User: Which surface of the target, riboflavin kinase from unclassified Candidatus Altiarchaeales, does this 91-residue minibinder cover?

Target: MGVKIKGVVIPGFNRGAGYVRAYRDKFKDKLGFEPFEGTLNIKLEEGDMEKVKQKISVNIGGFERDGREFGGVGCVPVRVEGIDCCAILPEKSRHKDVVEIIHPFNLSEKLGLRNGDMVEINL

Starting binder: NKFAGMSEEEIVKEALSEIMKPVKAALEEIMEALGLDEPNEEEEELMEKLMAKLFKIEAKRYFKENPELSEEVKKKAIDLYYKLMGSDENQ

Structure prediction before any mutation:
């Protein structure tokens, strides 16, 4: 039985379709799925990001592709509203209280989530 | 009426989500054009400021296209954006 935390869905510009596309092969290799090209962004309460960080179980190292350098990313298997998915924690991100969630499907559409909705995350 | 059967809270959230669709699309185009797939902290701050400006533009367009929305709902949708982003409306 894992840790339960709550957060609120927020508008996001971080790690858009281009980011997910750039890491697609790494996510497939390390996580076993090809993500939908976009992230569900969830703002956490103070202190909860540390709980997420403690659950990193997969690390994608930085790499070079087409003369460009890409940073590393920590990955945390999570369950959001009963759906198994993955939280990603890019090493370069400054938004320490916002977690980005990837999944094969567009999670906000699949779950009917809108900006401002509260969600439960099981670590 | 596309809002029939929805509570005021649901309408506010729906309005914000619909406003943000073209905002995100525009941001993704700009980030792609500028090669910002993996922005640094300074670039993230710039993108947040740009998002806020695009939000103001797209909110006005959405409200014009949805005249059945009350002024209270419009204000609440705007207030919700700034609450979620942790910013001041006058920024």

Advisor: It covers mostly loops. The target's Ile10, Pro11 and Phe13 offer hydrophobic surface, while its Arg21, Arg68, Lys92, Arg94 and Arg114 supply positive charge. All structures and binding outcomes here are computed, not measured.

User: Where does the mutant with Lys13→Arg and Glu38→Arg stand relative to the starting binder?

Advisor: Far behind it, by prediction, so the start remains the incumbent, our best design so far. Binder Glu38 pairs with target Lys92 and hydrogen-bonds to target Tyr23 and the Gly71 backbone. Arginine forfeits those bonds and brings its charge near target Arg15. Binder Arg13 keeps the salt bridge to target Asp117, so position 38 is the likelier cause, though neither mutation is tested alone.

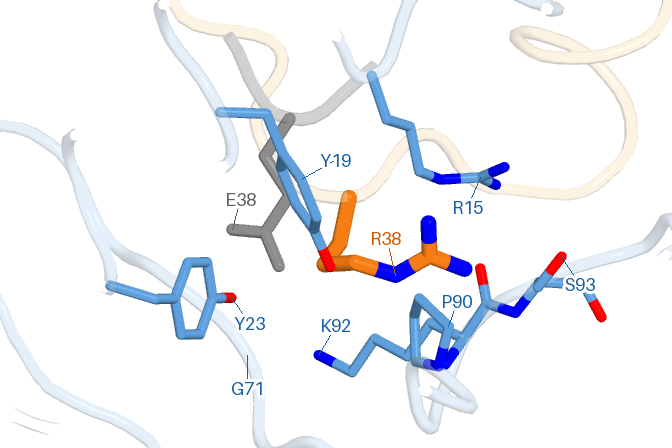
Glu38→Arg, with the old side chain gray, the new one orange, and target residues including Arg15, Tyr23 and Lys92 blue. The close-ups each come from a single predicted structure, whose polar contacts are dashed; the text counts only contacts that most of the models share.

User: Does Ser17→Thr with Asp37→Tyr favour binding or disfavour it?

Advisor: The pair is predicted to favour it, and both mutations enter the incumbent. Binder Thr17 keeps serine's hydrogen bond to the target's Asn115 backbone. Binder Tyr37 gives up a salt bridge with target Arg68 but lies against that residue, Gly18 and Phe70. The ring's broader contact may explain the gain, although threonine could contribute.

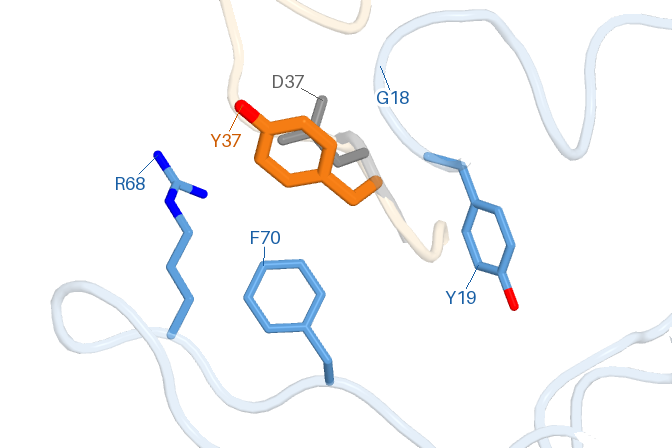
Asp37→Tyr beside target Gly18, Arg68 and Phe70.

User: What happens to binding when the binder carries Lys24→Asn?

Advisor: Predicted binding stays about level, and the incumbent stands. Lysine only grazes target Gly12, Thr39 and Asn41, and asparagine grazes just Gly12, so little seems to be at stake.

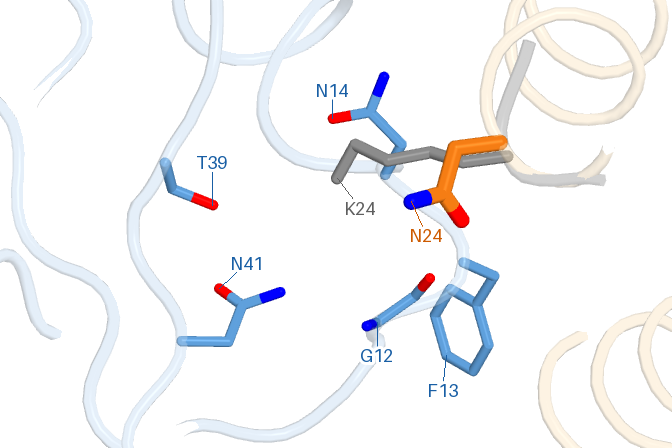
Lys24→Asn near target Gly12, Thr39 and Asn41.

User: Describe the binding consequence of Glu28→Gln.

Advisor: Negligible, as modelled, so glutamate stays. Glutamine retains contact with target Gly16 and adds Ala17, suggesting that glutamate's charge contributes little here.

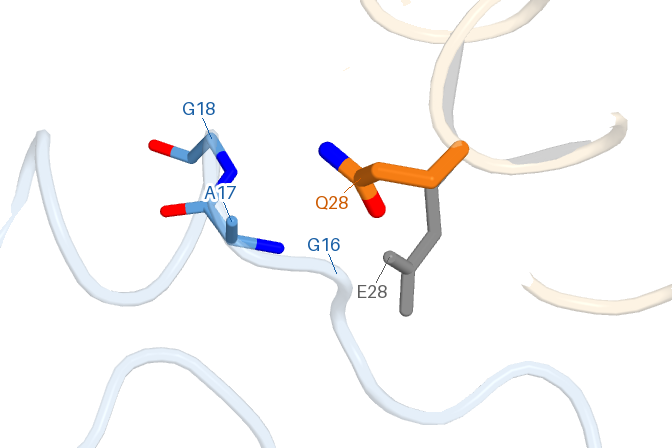
Glu28→Gln beside target Gly16, Ala17 and Gly18.

User: Tell me plainly whether Glu48→Val with Leu84→Thr helps or harms.

Advisor: It greatly harms predicted binding and is dropped. Binder Leu84 nestles among target Val8, Ile10, Pro11, Asn115 and Gly116, whereas the smaller, more polar threonine keeps only Ile10. Binder Val48 still meets target Phe13. Lost packing at 84 is the more plausible explanation, but the two effects cannot be separated.

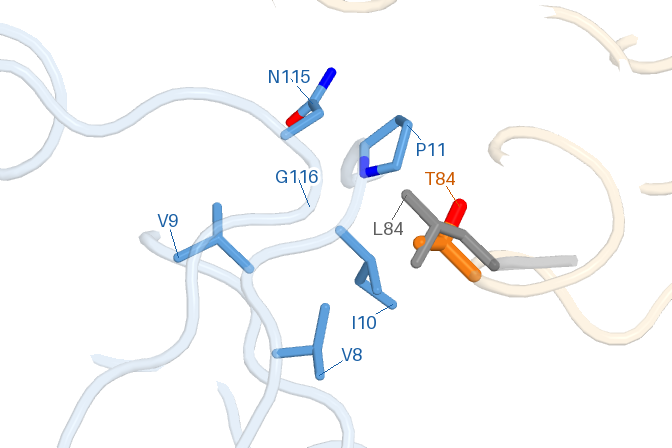
Leu84→Thr with target Val8, Ile10, Pro11 and Asn115.

User: How does the mutant with Lys13→Glu and Glu28→Val compare with the incumbent?

Advisor: It falls behind in the predictions, so neither mutation is kept. Binder Lys13's salt bridge to target Asp117 gives way to two neighbouring negative charges, which presumably repel. Binder Val28 also loses the contact with target Gly16 and only brushes Ala17, so both may cost something.

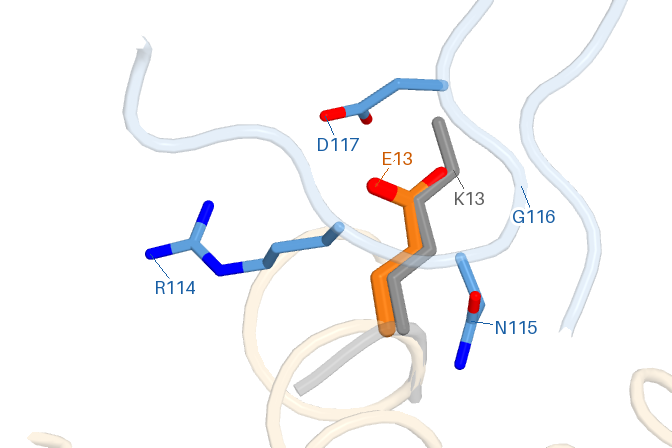
Lys13→Glu near target Arg114, Gly116 and Asp117.

User: Is binding favoured or disfavoured by Leu27→Arg with Pro39→Ile?

Advisor: Disfavoured, the models suggest, and the incumbent holds. Binder Leu27 rests on target Phe13, while arginine merely skims target Asn14. Binder Pro39 has only glancing contacts, and isoleucine has no lasting ones. Losing hydrophobic contact could matter, as could loosening the loop, since neighbouring binder Glu38 loses its bond to target Gly71.

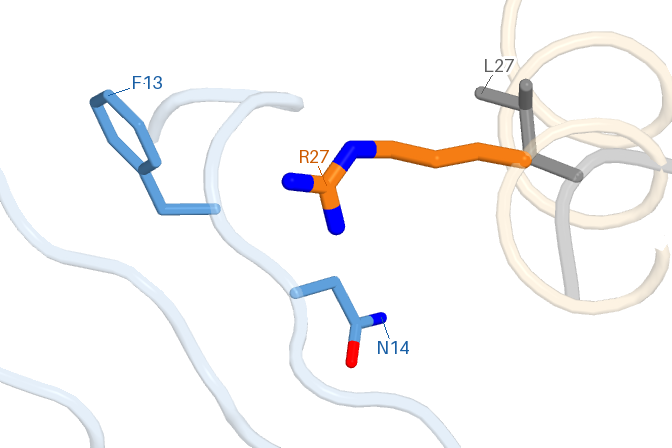
Leu27→Arg beside target Phe13 and Asn14.

User: What does Glu14→Gln do to binding?

Advisor: Binding is expected to stay roughly level, so Glu14 remains. Its salt bridge to target Arg114 becomes a hydrogen bond plus packing against the same residue, apparently a fair exchange.

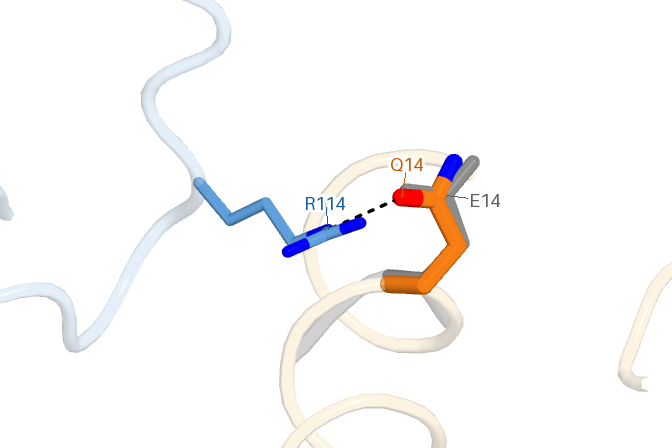
Glu14→Gln with target Arg114.

User: What is the consequence of Glu28→Asp?

Advisor: Improvement, by prediction, and Asp28 joins Thr17 and Tyr37 in the incumbent. Glutamate leans on target Gly16, whereas aspartate hydrogen-bonds to the target's Ala17 backbone. Binder Lys24 also settles against target Gly12. Since glutamine makes little difference here, the shorter reach probably matters, placing the carboxylate where it can accept a backbone hydrogen bond.

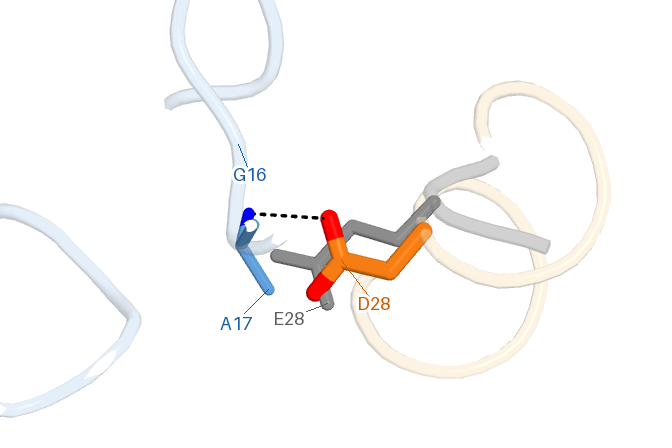
Glu28→Asp beside target Gly16 and Ala17.

User: Does Met31→Leu help or harm?

Advisor: Neither, really, in the models, and it is not adopted. Methionine grazes target Phe13 and Asn14, and leucine grazes Phe13 and Gly16. One marginal hydrophobic side chain seems as good as the other.

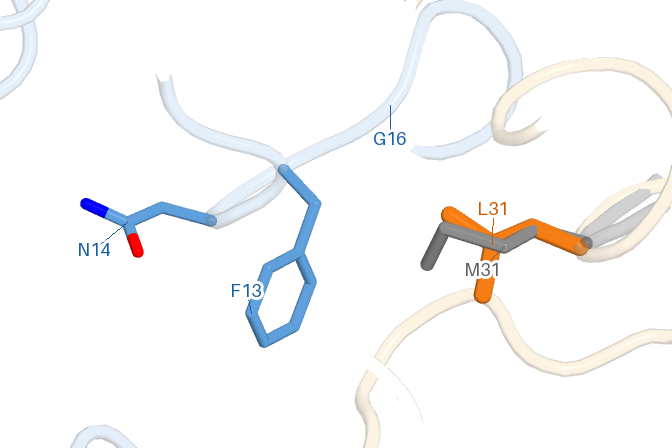
Met31→Leu near target Phe13, Asn14 and Gly16.

User: Where does the Met51→Gln mutant stand against the incumbent?

Advisor: About level in predicted binding, so methionine stays. Its packing against target Phe13 fades to light contact with Pro11, Gly12 and Phe13. Binder Tyr81 gains contact with target Pro11, which may compensate.

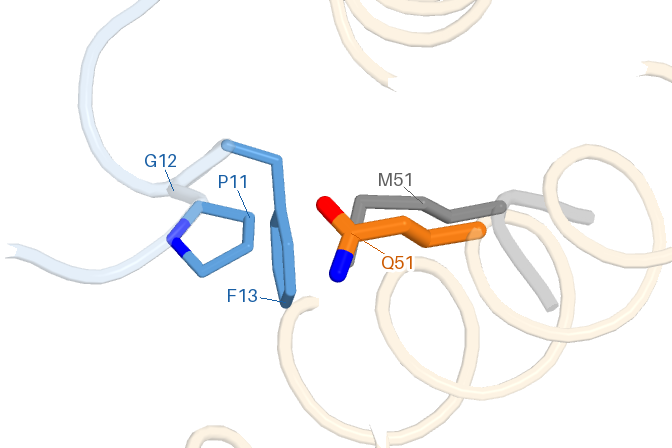
Met51→Gln with target Pro11, Gly12 and Phe13.

User: Do Lys24→Asn and Tyr37→Leu together favour binding or disfavour it?

Advisor: They are computed to disfavour it and are discarded. Binder Leu37 still touches target Gly18 and Phe70 but loses Arg68, and binder Asn24 retains only faint contact with target Gly12 and Asn14. Hydrogen bonds from binder Asp28 to target Ala17 and from binder Gly35 to target Arg68 also vanish. Losing the ring is a reasonable suspect, but the neutral result for Lys24→Asn alone comes from an earlier incumbent in which lysine is less engaged.

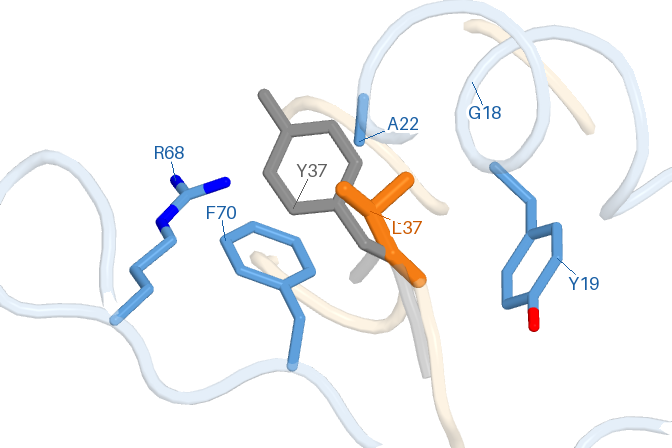
Tyr37→Leu beside target Gly18, Arg68 and Phe70.

User: What happens with Glu14→Gln now that the binder carries Asp28?

Advisor: Modelled binding again stays about level, and the incumbent is unchanged. A hydrogen bond replaces the salt bridge to target Arg114, suggesting that a neutral polar partner suffices.

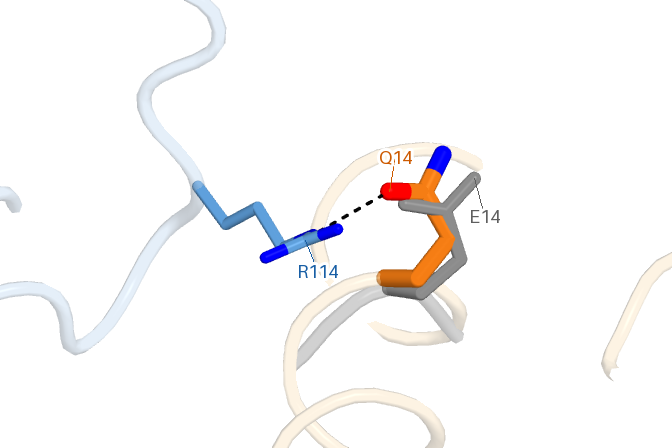
Glu14→Gln next to target Arg114.

User: Give me a verdict on the effect of combining Met31→Leu and Met51→Gln.

Advisor: Negligible, as predicted, so both methionines stay. Binder position 31 remains peripheral, and position 51 again slackens its hold on target Phe13. New contacts from binder Leu27 to target Phe13 and binder Tyr81 to target Pro11 may offset that.

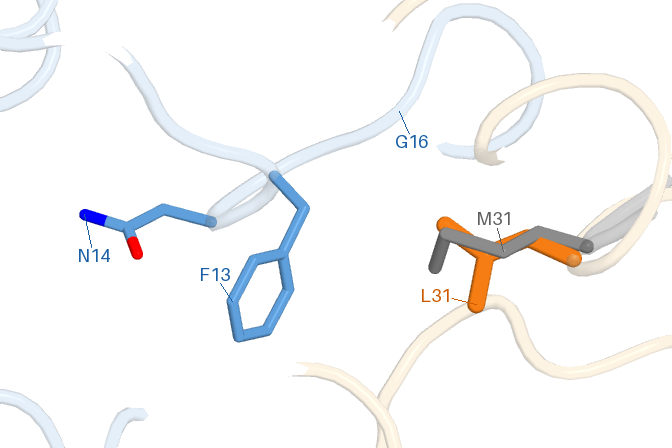
Met31→Leu in the double mutant, with target Phe13, Asn14 and Gly16.

User: Plainly, does Ala52→Val help or harm?

Advisor: Neither, going by the prediction, and alanine is retained. Neither side chain makes sustained contact with the target, which fits the lack of effect.

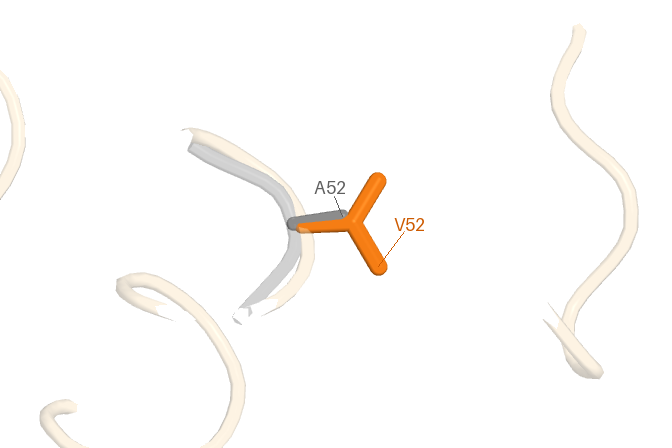
Ala52→Val, with no target residue close enough to draw.

User: Where does the Leu84→Phe mutant stand relative to the incumbent?

Advisor: Behind it in predicted binding, so leucine stays. Phenylalanine keeps target Ile10, Pro11 and Gly116, gaining Val8 but losing Asn115. That exchange does not clearly explain the decline; the rigid ring may fit less comfortably.

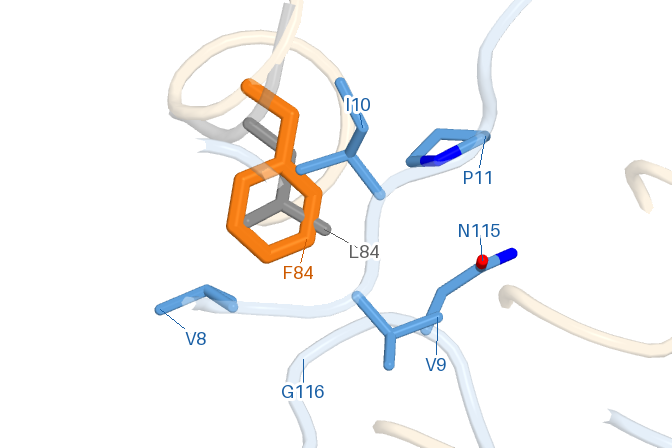
Leu84→Phe with target Val8, Ile10, Pro11 and Asn115.

User: Which design is best overall, and what does this target want from a binder?

Advisor: The best carries Ser17→Thr, Glu28→Asp and Asp37→Tyr. It is predicted to bind far better than the start, with a confidently modelled interface.

Final binder: NKFAGMSEEEIVKEALTEIMKPVKAALDEIMEALGLYEPNEEEEELMEKLMAKLFKIEAKRYFKENPELSEEVKKKAIDLYYKLMGSDENQ

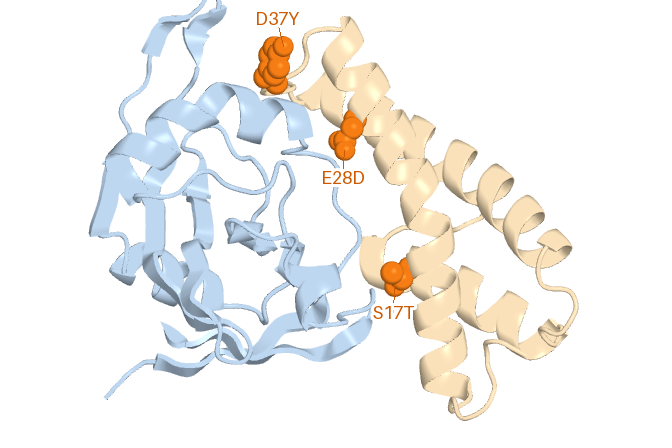
The final complex, with the target pale blue, the binder pale orange, and side chains that differ from the start as orange spheres.

The predictions favour a short hydrogen-bond acceptor, aspartate, at binder position 28, facing the target's Ala17 backbone, and a medium-sized aliphatic residue, leucine, at 84, against target Ile10 and Pro11. Paired mutations point less firmly to tyrosine at binder position 37, beside target Arg68 and Phe70, an acid at 38, facing target Lys92, and a positive charge at 13, facing target Asp117. Binder Thr17 maintains a bond to the target's backbone, while binder Met47 and Met51 cover target Phe13.

The mutations tried at binder positions 14, 31, 51 and 52 make little predicted difference. The models argue against phenylalanine at 84 and, with the caution owed to double mutants, against threonine there, reversed charges at 13 or 38, leucine at 37, and Leu27→Arg combined with Pro39→Ile.